The starting design is a 65-residue minibinder that lies across several strands and loops of a 3D domain-containing protein from Phragmitibacter flavus, possibly just one domain of it.

Target sequence: MGRLVLGFCLIGWLTGCGRSLPPFEPPMQRAPFQQVRATAYTHSERDHWKYGRRSALGTPLRAGEMNSAAADWSRWPAGTVFRVMETGQLYQVDDYGWALSGTNTIDLYKPDRSQMNAWGVRRVNLQILHWGDPRESWRVLYPRREHKHVARMLKQMR

Starting binder sequence: SSFEDYDYSDYGDEDDEDYEPVDPGLTKEDLRLMREYGKENVKDMPKEQRRNFLRFYRYLKRKLQ

Computed backbone of the complex, before any changes:
């Protein structure tokens, strides 16, 4: 309900809380090997979430044999599995975010701030092992379409 | 496979000397798939993407052969 009109939610909410999306980048061609900008993220231990940290799918964020990743789901649908070839680590796309919508950047979940900072920003080779189902991504995203970053993804998925 | 020793020598390699990823545990099949993909696509990659692809490919080839 993006039509909530509380005095507190005035002008800022109509323009997406004053936050602009990143500049739109042309999508990469689907390919089994892709060269991307990879950043890292974590949830603070002081996060107000009660138990664990959760992906946009509602599942726990993972760091282990399979690791969580965030991306624009119009480019890498949720469920997409890739390997960062430089580290050999496997990732599954299960998250998204404002800073990633409309971009070719992939954000790699790290279990703590030290590992996140050690990663920094790198250009890496992805080996795509499995493409997620965009119909399932649509089903998850559509109820959230009032948010600008989600709307941008949905528009690209048609 | 028909191109097991292909090395993309025509594209230069000035960045390769300092390039040492952690051992990723990849296989000769991964190398072969990467090689075959590159033969169809490396000429059309944007410069930065091509550099990253080839640098890693040559690293992997060296480690597995």
């Amino acid at each position: 309900m993006g039509r909530l009109v509380l005095g507190f939610c005035l002008i800022g909410w109509l323009t997406g809380c004053g936050r602009s999306l990143p500049p739109f980048e042309p999508p990469m061609q689907r390919a089994p090997f892709q060269q991307v900008r990879a950043t890292a993220y974590t949830h603070s231990e002081r996060d107000h979430w009660k138990y664990g940290r959760r992906s946009a799918l509602g599942t726990p964020l993972r760091a282990g044999e399979m690791n969580s990743a965030a991306a624009d789901w119009s480019r890498w649908p949720a469920g997409t599995v890739f390997r960062v070839m430089e580290t050999g680590q496997l990732y599954q796309v299960d998250d998204y975010g404002w800073a990633l919508s409309g971009t070719n950047t992939i954000d790699l979940y790290k279990p703590d701030r030290s590992q996140m900072n050690a990663w920094g920003v790198r250009r890496v080779n992805l080996q795509i092992l499995h493409w997620g189902d965009p119909r399932e991504s649509w089903r998850v995203l559509y109820p959230r379409r009032e948010h600008k970053h989600v709307a941008r993804m949905l528009k690209q998925m048609r | 496979s028909s191109f097991e020793d292909y090395d993309y020598s025509d594209y230069g390699d000035e960045d390769d000397e300092d390039y040492e990823p952690v051992d990723p545990g990849l296989t000769k099949e991964d190398l072969r798939l990467m090689r075959e993909y590159g033969k169809e696509n490396v000429k059309d990659m944007p410069k930065e993407q091509r550099r990253n692809f080839l640098r890693f490919y040559r690293y992997l080839k060296r480690k597995l052969q």

The binder's loop residues P24 and L26 rest on the target's R83, M85 and T87. Helix 2 gathers L33, M34 and Y37 around the target's F33, while helix 3 runs past the target's Q35, R123, N125, M85 and E86. All structures and binding effects here are computed and await testing in the laboratory. Each candidate carries mutations in the binder and is compared with the reference, the best design so far, initially the starting design.

## Candidate 1: L26Y

L26Y gives a worse predicted binder. The loop leucine lies against the target's R83 and M85, where a larger ring with a polar tip may fit poorly. The variant has no reliable pose to confirm this.

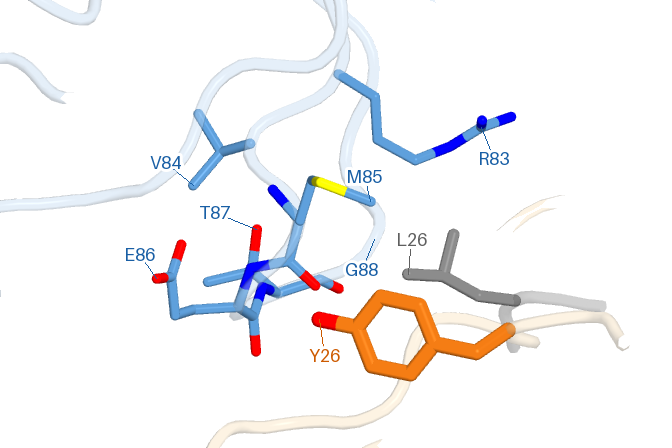
L26Y overlaid on the reference pose near the target's R83 and M85, with the old side chain gray, the new one orange and target residues blue. Each close-up shows one of several predicted models, with close polar atoms joined by dashes; the description keeps to bonds found in a majority of the models.

## Candidate 2: P24F

Owing to P24F, the modelled complex weakens. Proline touches the target's T87 and restricts the loop backbone. Phenylalanine removes that restraint and adds bulk, either of which could matter, but its placement is uncertain.

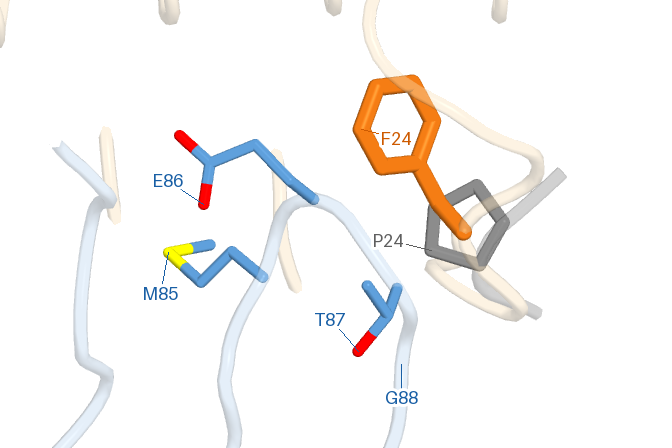
P24F beside the target's E86 and T87.

## Candidate 3: F56S

In simulations, the F56S variant is predicted to bind less favorably than the reference. The helix 3 phenylalanine covers the target's M85 and E86. No dependable pose emerges, but small, polar serine presumably cannot replace that nonpolar surface.

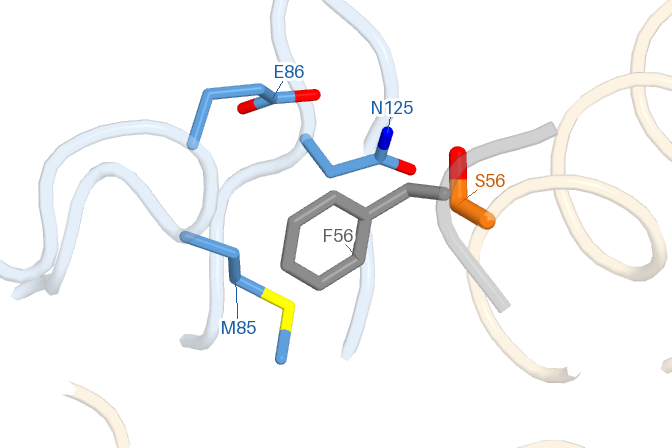
F56S overlaid on the reference pose near the target's M85 and E86.

## Candidate 4: L33E and M34F

With L33E and M34F included, the binder is expected to fall far behind the reference. Both original helix 2 residues touch the target's F33, and M34 also reaches its M85. One mutation adds charge and the other a rigid ring, but the pose is unresolved and neither can be blamed alone.

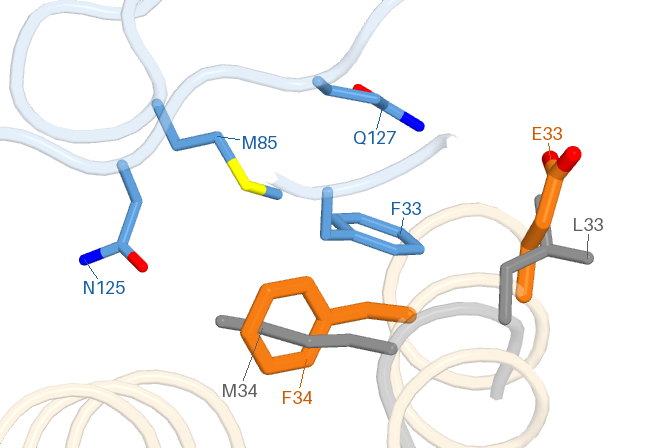
L33E and M34F overlaid on the reference pose near the target's F33 and M85.

## Candidate 5: M45G

M45G gives a much worse predicted binder. This loop methionine only grazes the target's Q35, so its contacts do not explain the loss, and the variant cannot be placed reliably. Glycine may loosen the approach to helix 3.

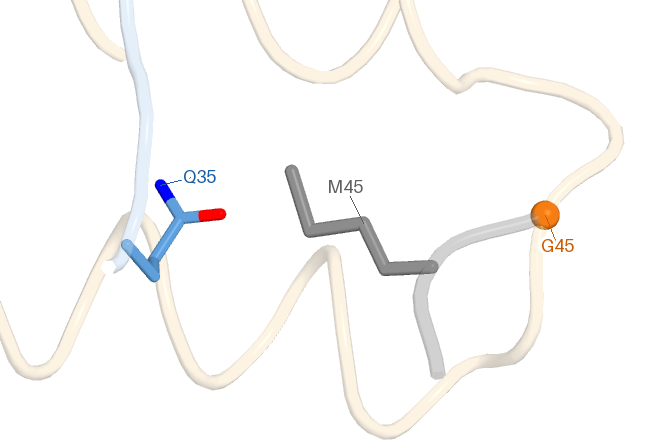
M45G overlaid on the reference pose near the target's Q35.

## Candidate 6: L26Y and F53Y

Owing to L26Y and F53Y together, the modelled complex weakens sharply and has no well-defined pose. In the reference, L26 meets the target's R83 and M85, and F53 on helix 3 meets its Q35. The loss exceeds that from L26Y alone, suggesting that a hydroxyl at position 53 adds a cost in this setting.

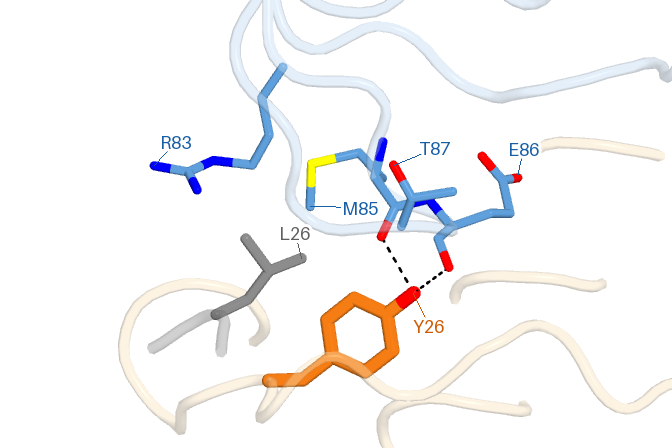
L26Y, one mutation of the pair, beside the target's R83 and M85.

## Candidate 7: M34D and N52Q

In simulations, the variant with M34D and N52Q is predicted to bind far less favorably than the reference. Aspartate puts a charge where methionine touched the target's F33 and M85. Glutamine lengthens a helix 3 residue that sits against the target's Q35 and R123 and has a backbone hydrogen bond with N125. Either could disturb the fit, and no trustworthy pose separates them.

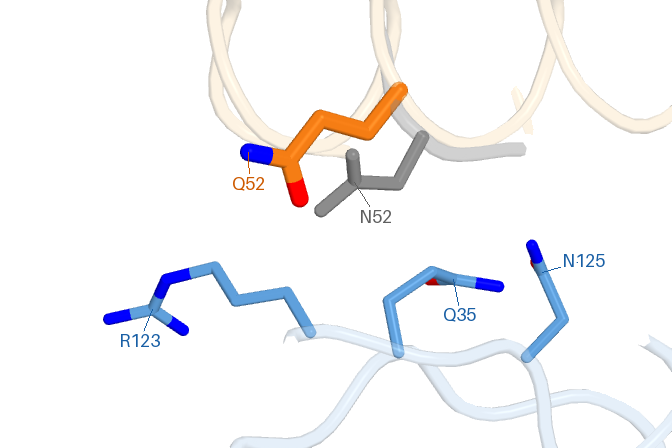
N52Q, one mutation of the pair, overlaid on the reference pose near the target's Q35, R123 and N125.

## Candidate 8: N52W

With N52W, the binder is expected to underperform the reference. Compact asparagine fits among the target's polar Q35, R123 and N125. Tryptophan is probably too large here, although its position remains uncertain.

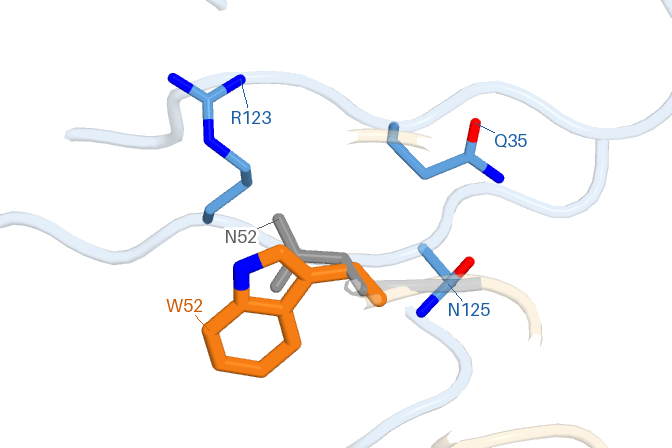
N52W beside the target's Q35, R123 and N125.

## Candidate 9: Q49E

Q49E gives a better predicted binder. This helix 3 residue lies against the target's Q35 both before and after, so no new contact explains the gain. Glutamate keeps glutamine's shape, and its negative charge may suit the nearby target R123. This candidate becomes the reference.

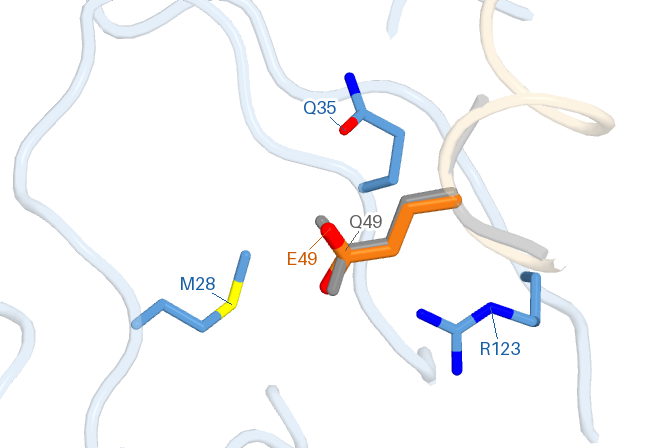
Q49E with the target's M28, Q35 and R123.

## Candidate 10: F53W

Owing to F53W, the modelled complex weakens greatly. Phenylalanine rests on the target's Q35, whereas the tryptophan variant finds no convincing pose. Together with the earlier tyrosine pair, this suggests little room for an enlarged or more polar ring.

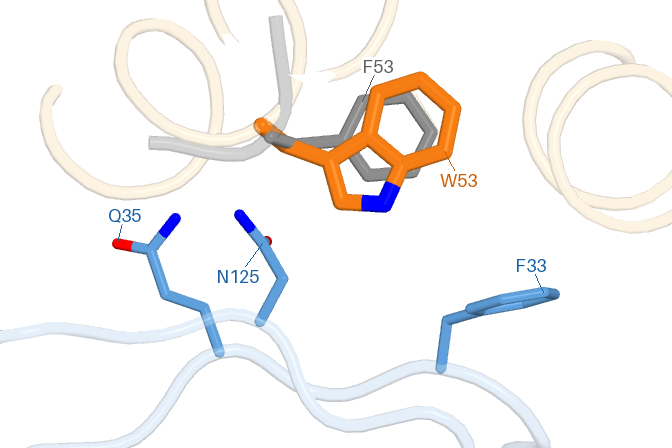
F53W with the target's F33, Q35 and N125.

## Candidate 11: F56Y

In simulations, the F56Y variant is predicted to bind far less favorably than the reference and cannot be positioned with confidence. Tyrosine adds only a hydroxyl to the ring covering the target's M85 and E86, and that group may be crowded or buried without a partner. Since serine also loses ground, the site appears to prefer a wholly nonpolar side chain.

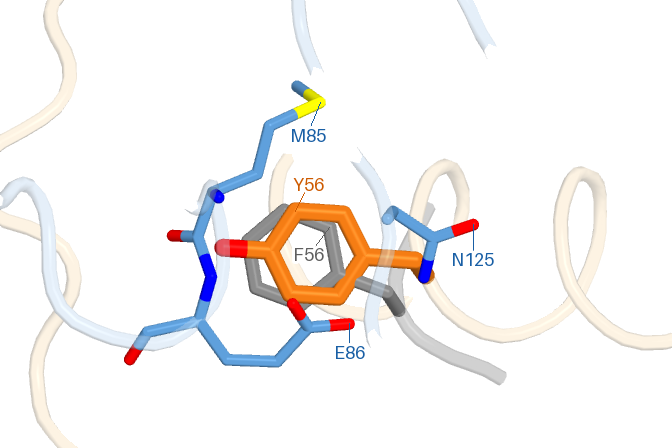
F56Y beside the target's M85, E86 and N125.

## Candidate 12: V22S and L33E

With V22S and L33E included, the binder is expected to outbind the reference. Loop position 22 only brushes the target's E86, as valine or serine. The binder's E33 keeps leucine's contact with the target's F33 and adds a hydrogen bond to Q127, while the binder's N52 loses touch with the target's R123.

The new bond is a plausible source of the gain, though neither mutation is tested alone. Glutamate at 33 can evidently be accommodated, which casts suspicion on M34F in candidate 4. Both mutations join Q49E in the new reference.

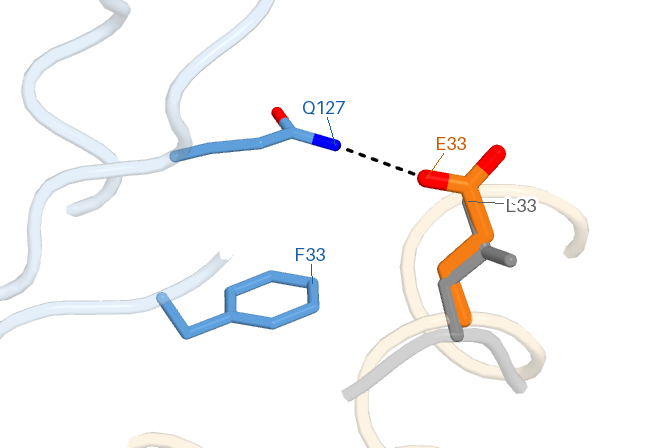
L33E, one mutation of the pair, beside the target's F33 and Q127.

## Candidate 13: E48R and E49F

E48R with E49F gives a much worse predicted binder, with no settled pose. The two helix 3 glutamates touch the target's R123 and Q35, respectively. Arginine brings a like charge toward R123, and phenylalanine removes the acid gained in candidate 9, so both may contribute.

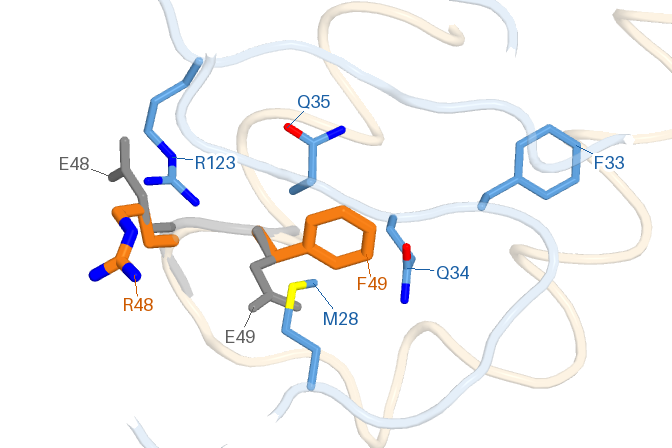
E48R and E49F overlaid on the reference pose near the target's Q35 and R123.

## Candidate 14: E48K

Owing to E48K, the modelled complex weakens severely. The binder's E48 lies against the target's R123, its salt-bridge partner in the starting design. Although the variant's pose is uncertain, repulsion from R123 would fit both this lysine and the preceding arginine.

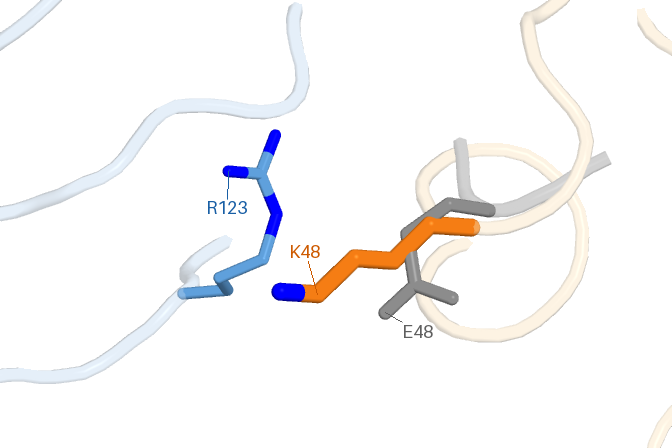
E48K overlaid on the reference pose near the target's R123.

## Candidate 15: D23N

In simulations, the D23N variant is predicted to bind far more favorably than the reference. The loop aspartate has no steady target contact, but asparagine settles against the target's E86, and the pose shifts. The binder's G25 backbone now hydrogen-bonds to the target's R83 and to the backbone of E86, while L26 bonds backbone to backbone with the target's M85.

In exchange, the binder's D30 loses a hydrogen bond to the target's Q127, and the binder's E33 and Y37 leave the target's F33 and A31, respectively. Removing a negative charge near E86 probably lets the loop come close enough to pair its backbone with the target's. D23N is carried into the reference.

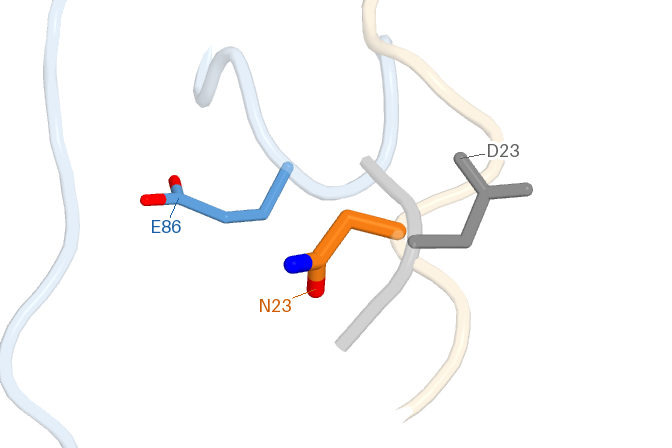
D23N beside the target's E86, with the previous binder overlaid on the new pose.

## Candidate 16: D30E

With D30E, the binder is expected to trail the reference by a wide margin. Either acid at this helix 2 position forms a salt bridge with the target's R83 and touches M85. The difference lies in the binder's loop: P21 and P24 gain contacts with the target's E86 and T87, but N23 leaves E86 and G25 loses both hydrogen bonds. The extra methylene seems to preserve the salt bridge at the cost of displacing the loop.

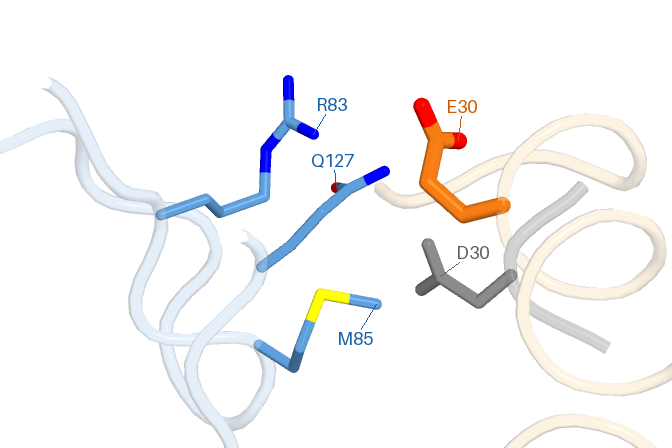
D30E with the target's R83, M85 and Q127.

## Candidate 17: E49D and F53R

E49D with F53R gives a much worse predicted binder. In the shifted reference pose, E49 lies against the target's M28 and Q29 and hydrogen-bonds to the Q29 backbone, while F53 meets the target's F33. Aspartate may be too short, and arginine puts a charge into an aromatic contact. The variant lacks a credible pose, and the two effects cannot be separated.

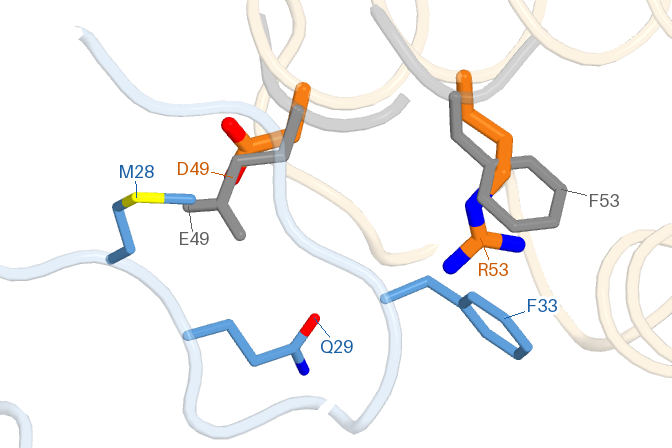
E49D and F53R overlaid on the reference pose near the target's M28, Q29 and F33.

## What the target favors

The best design is candidate 15, which carries V22S, D23N, L33E and Q49E. It has a confidently modelled interface and is predicted to bind far better than the starting design.

Final binder sequence: SSFEDYDYSDYGDEDDEDYEPSNPGLTKEDLREMREYGKENVKDMPKEERRNFLRFYRYLKRKLQ

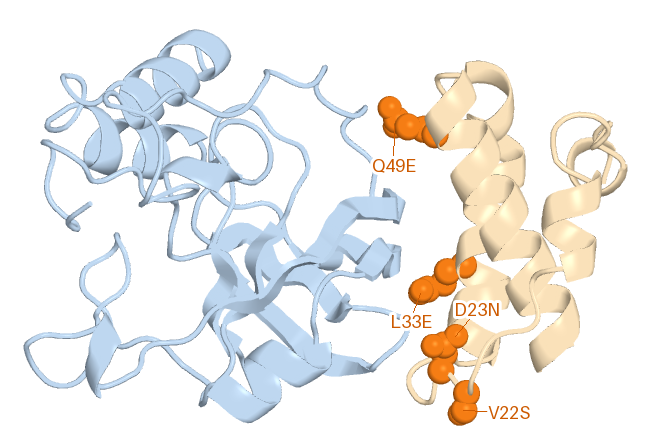
The final complex, with the target pale blue, the binder pale orange and side chains that differ from the start shown as orange spheres.

The predictions favor a nonpolar center, with the binder's L26, M34, Y37, F53 and F56 covering the target's F33 and M85. Beside it, they favor neutral asparagine at binder position 23 and a loop whose G25 and L26 backbone can bond to the target's R83, M85 and E86. Around the rim, they favor a short aspartate at 30 for the target's R83, glutamate at 33 for Q127, glutamate at 49 for the Q29 backbone, and compact asparagine at 52 against Q35.

They disfavor larger rings at binder positions 26, 52 and 53, serine or tyrosine at 56, and a longer acid at 30. In the earlier pose, they also disfavor positive charge at 48, phenylalanine in place of P24 and glycine in place of M45, so these residues are best retained even though they lie outside the final design's main contacts.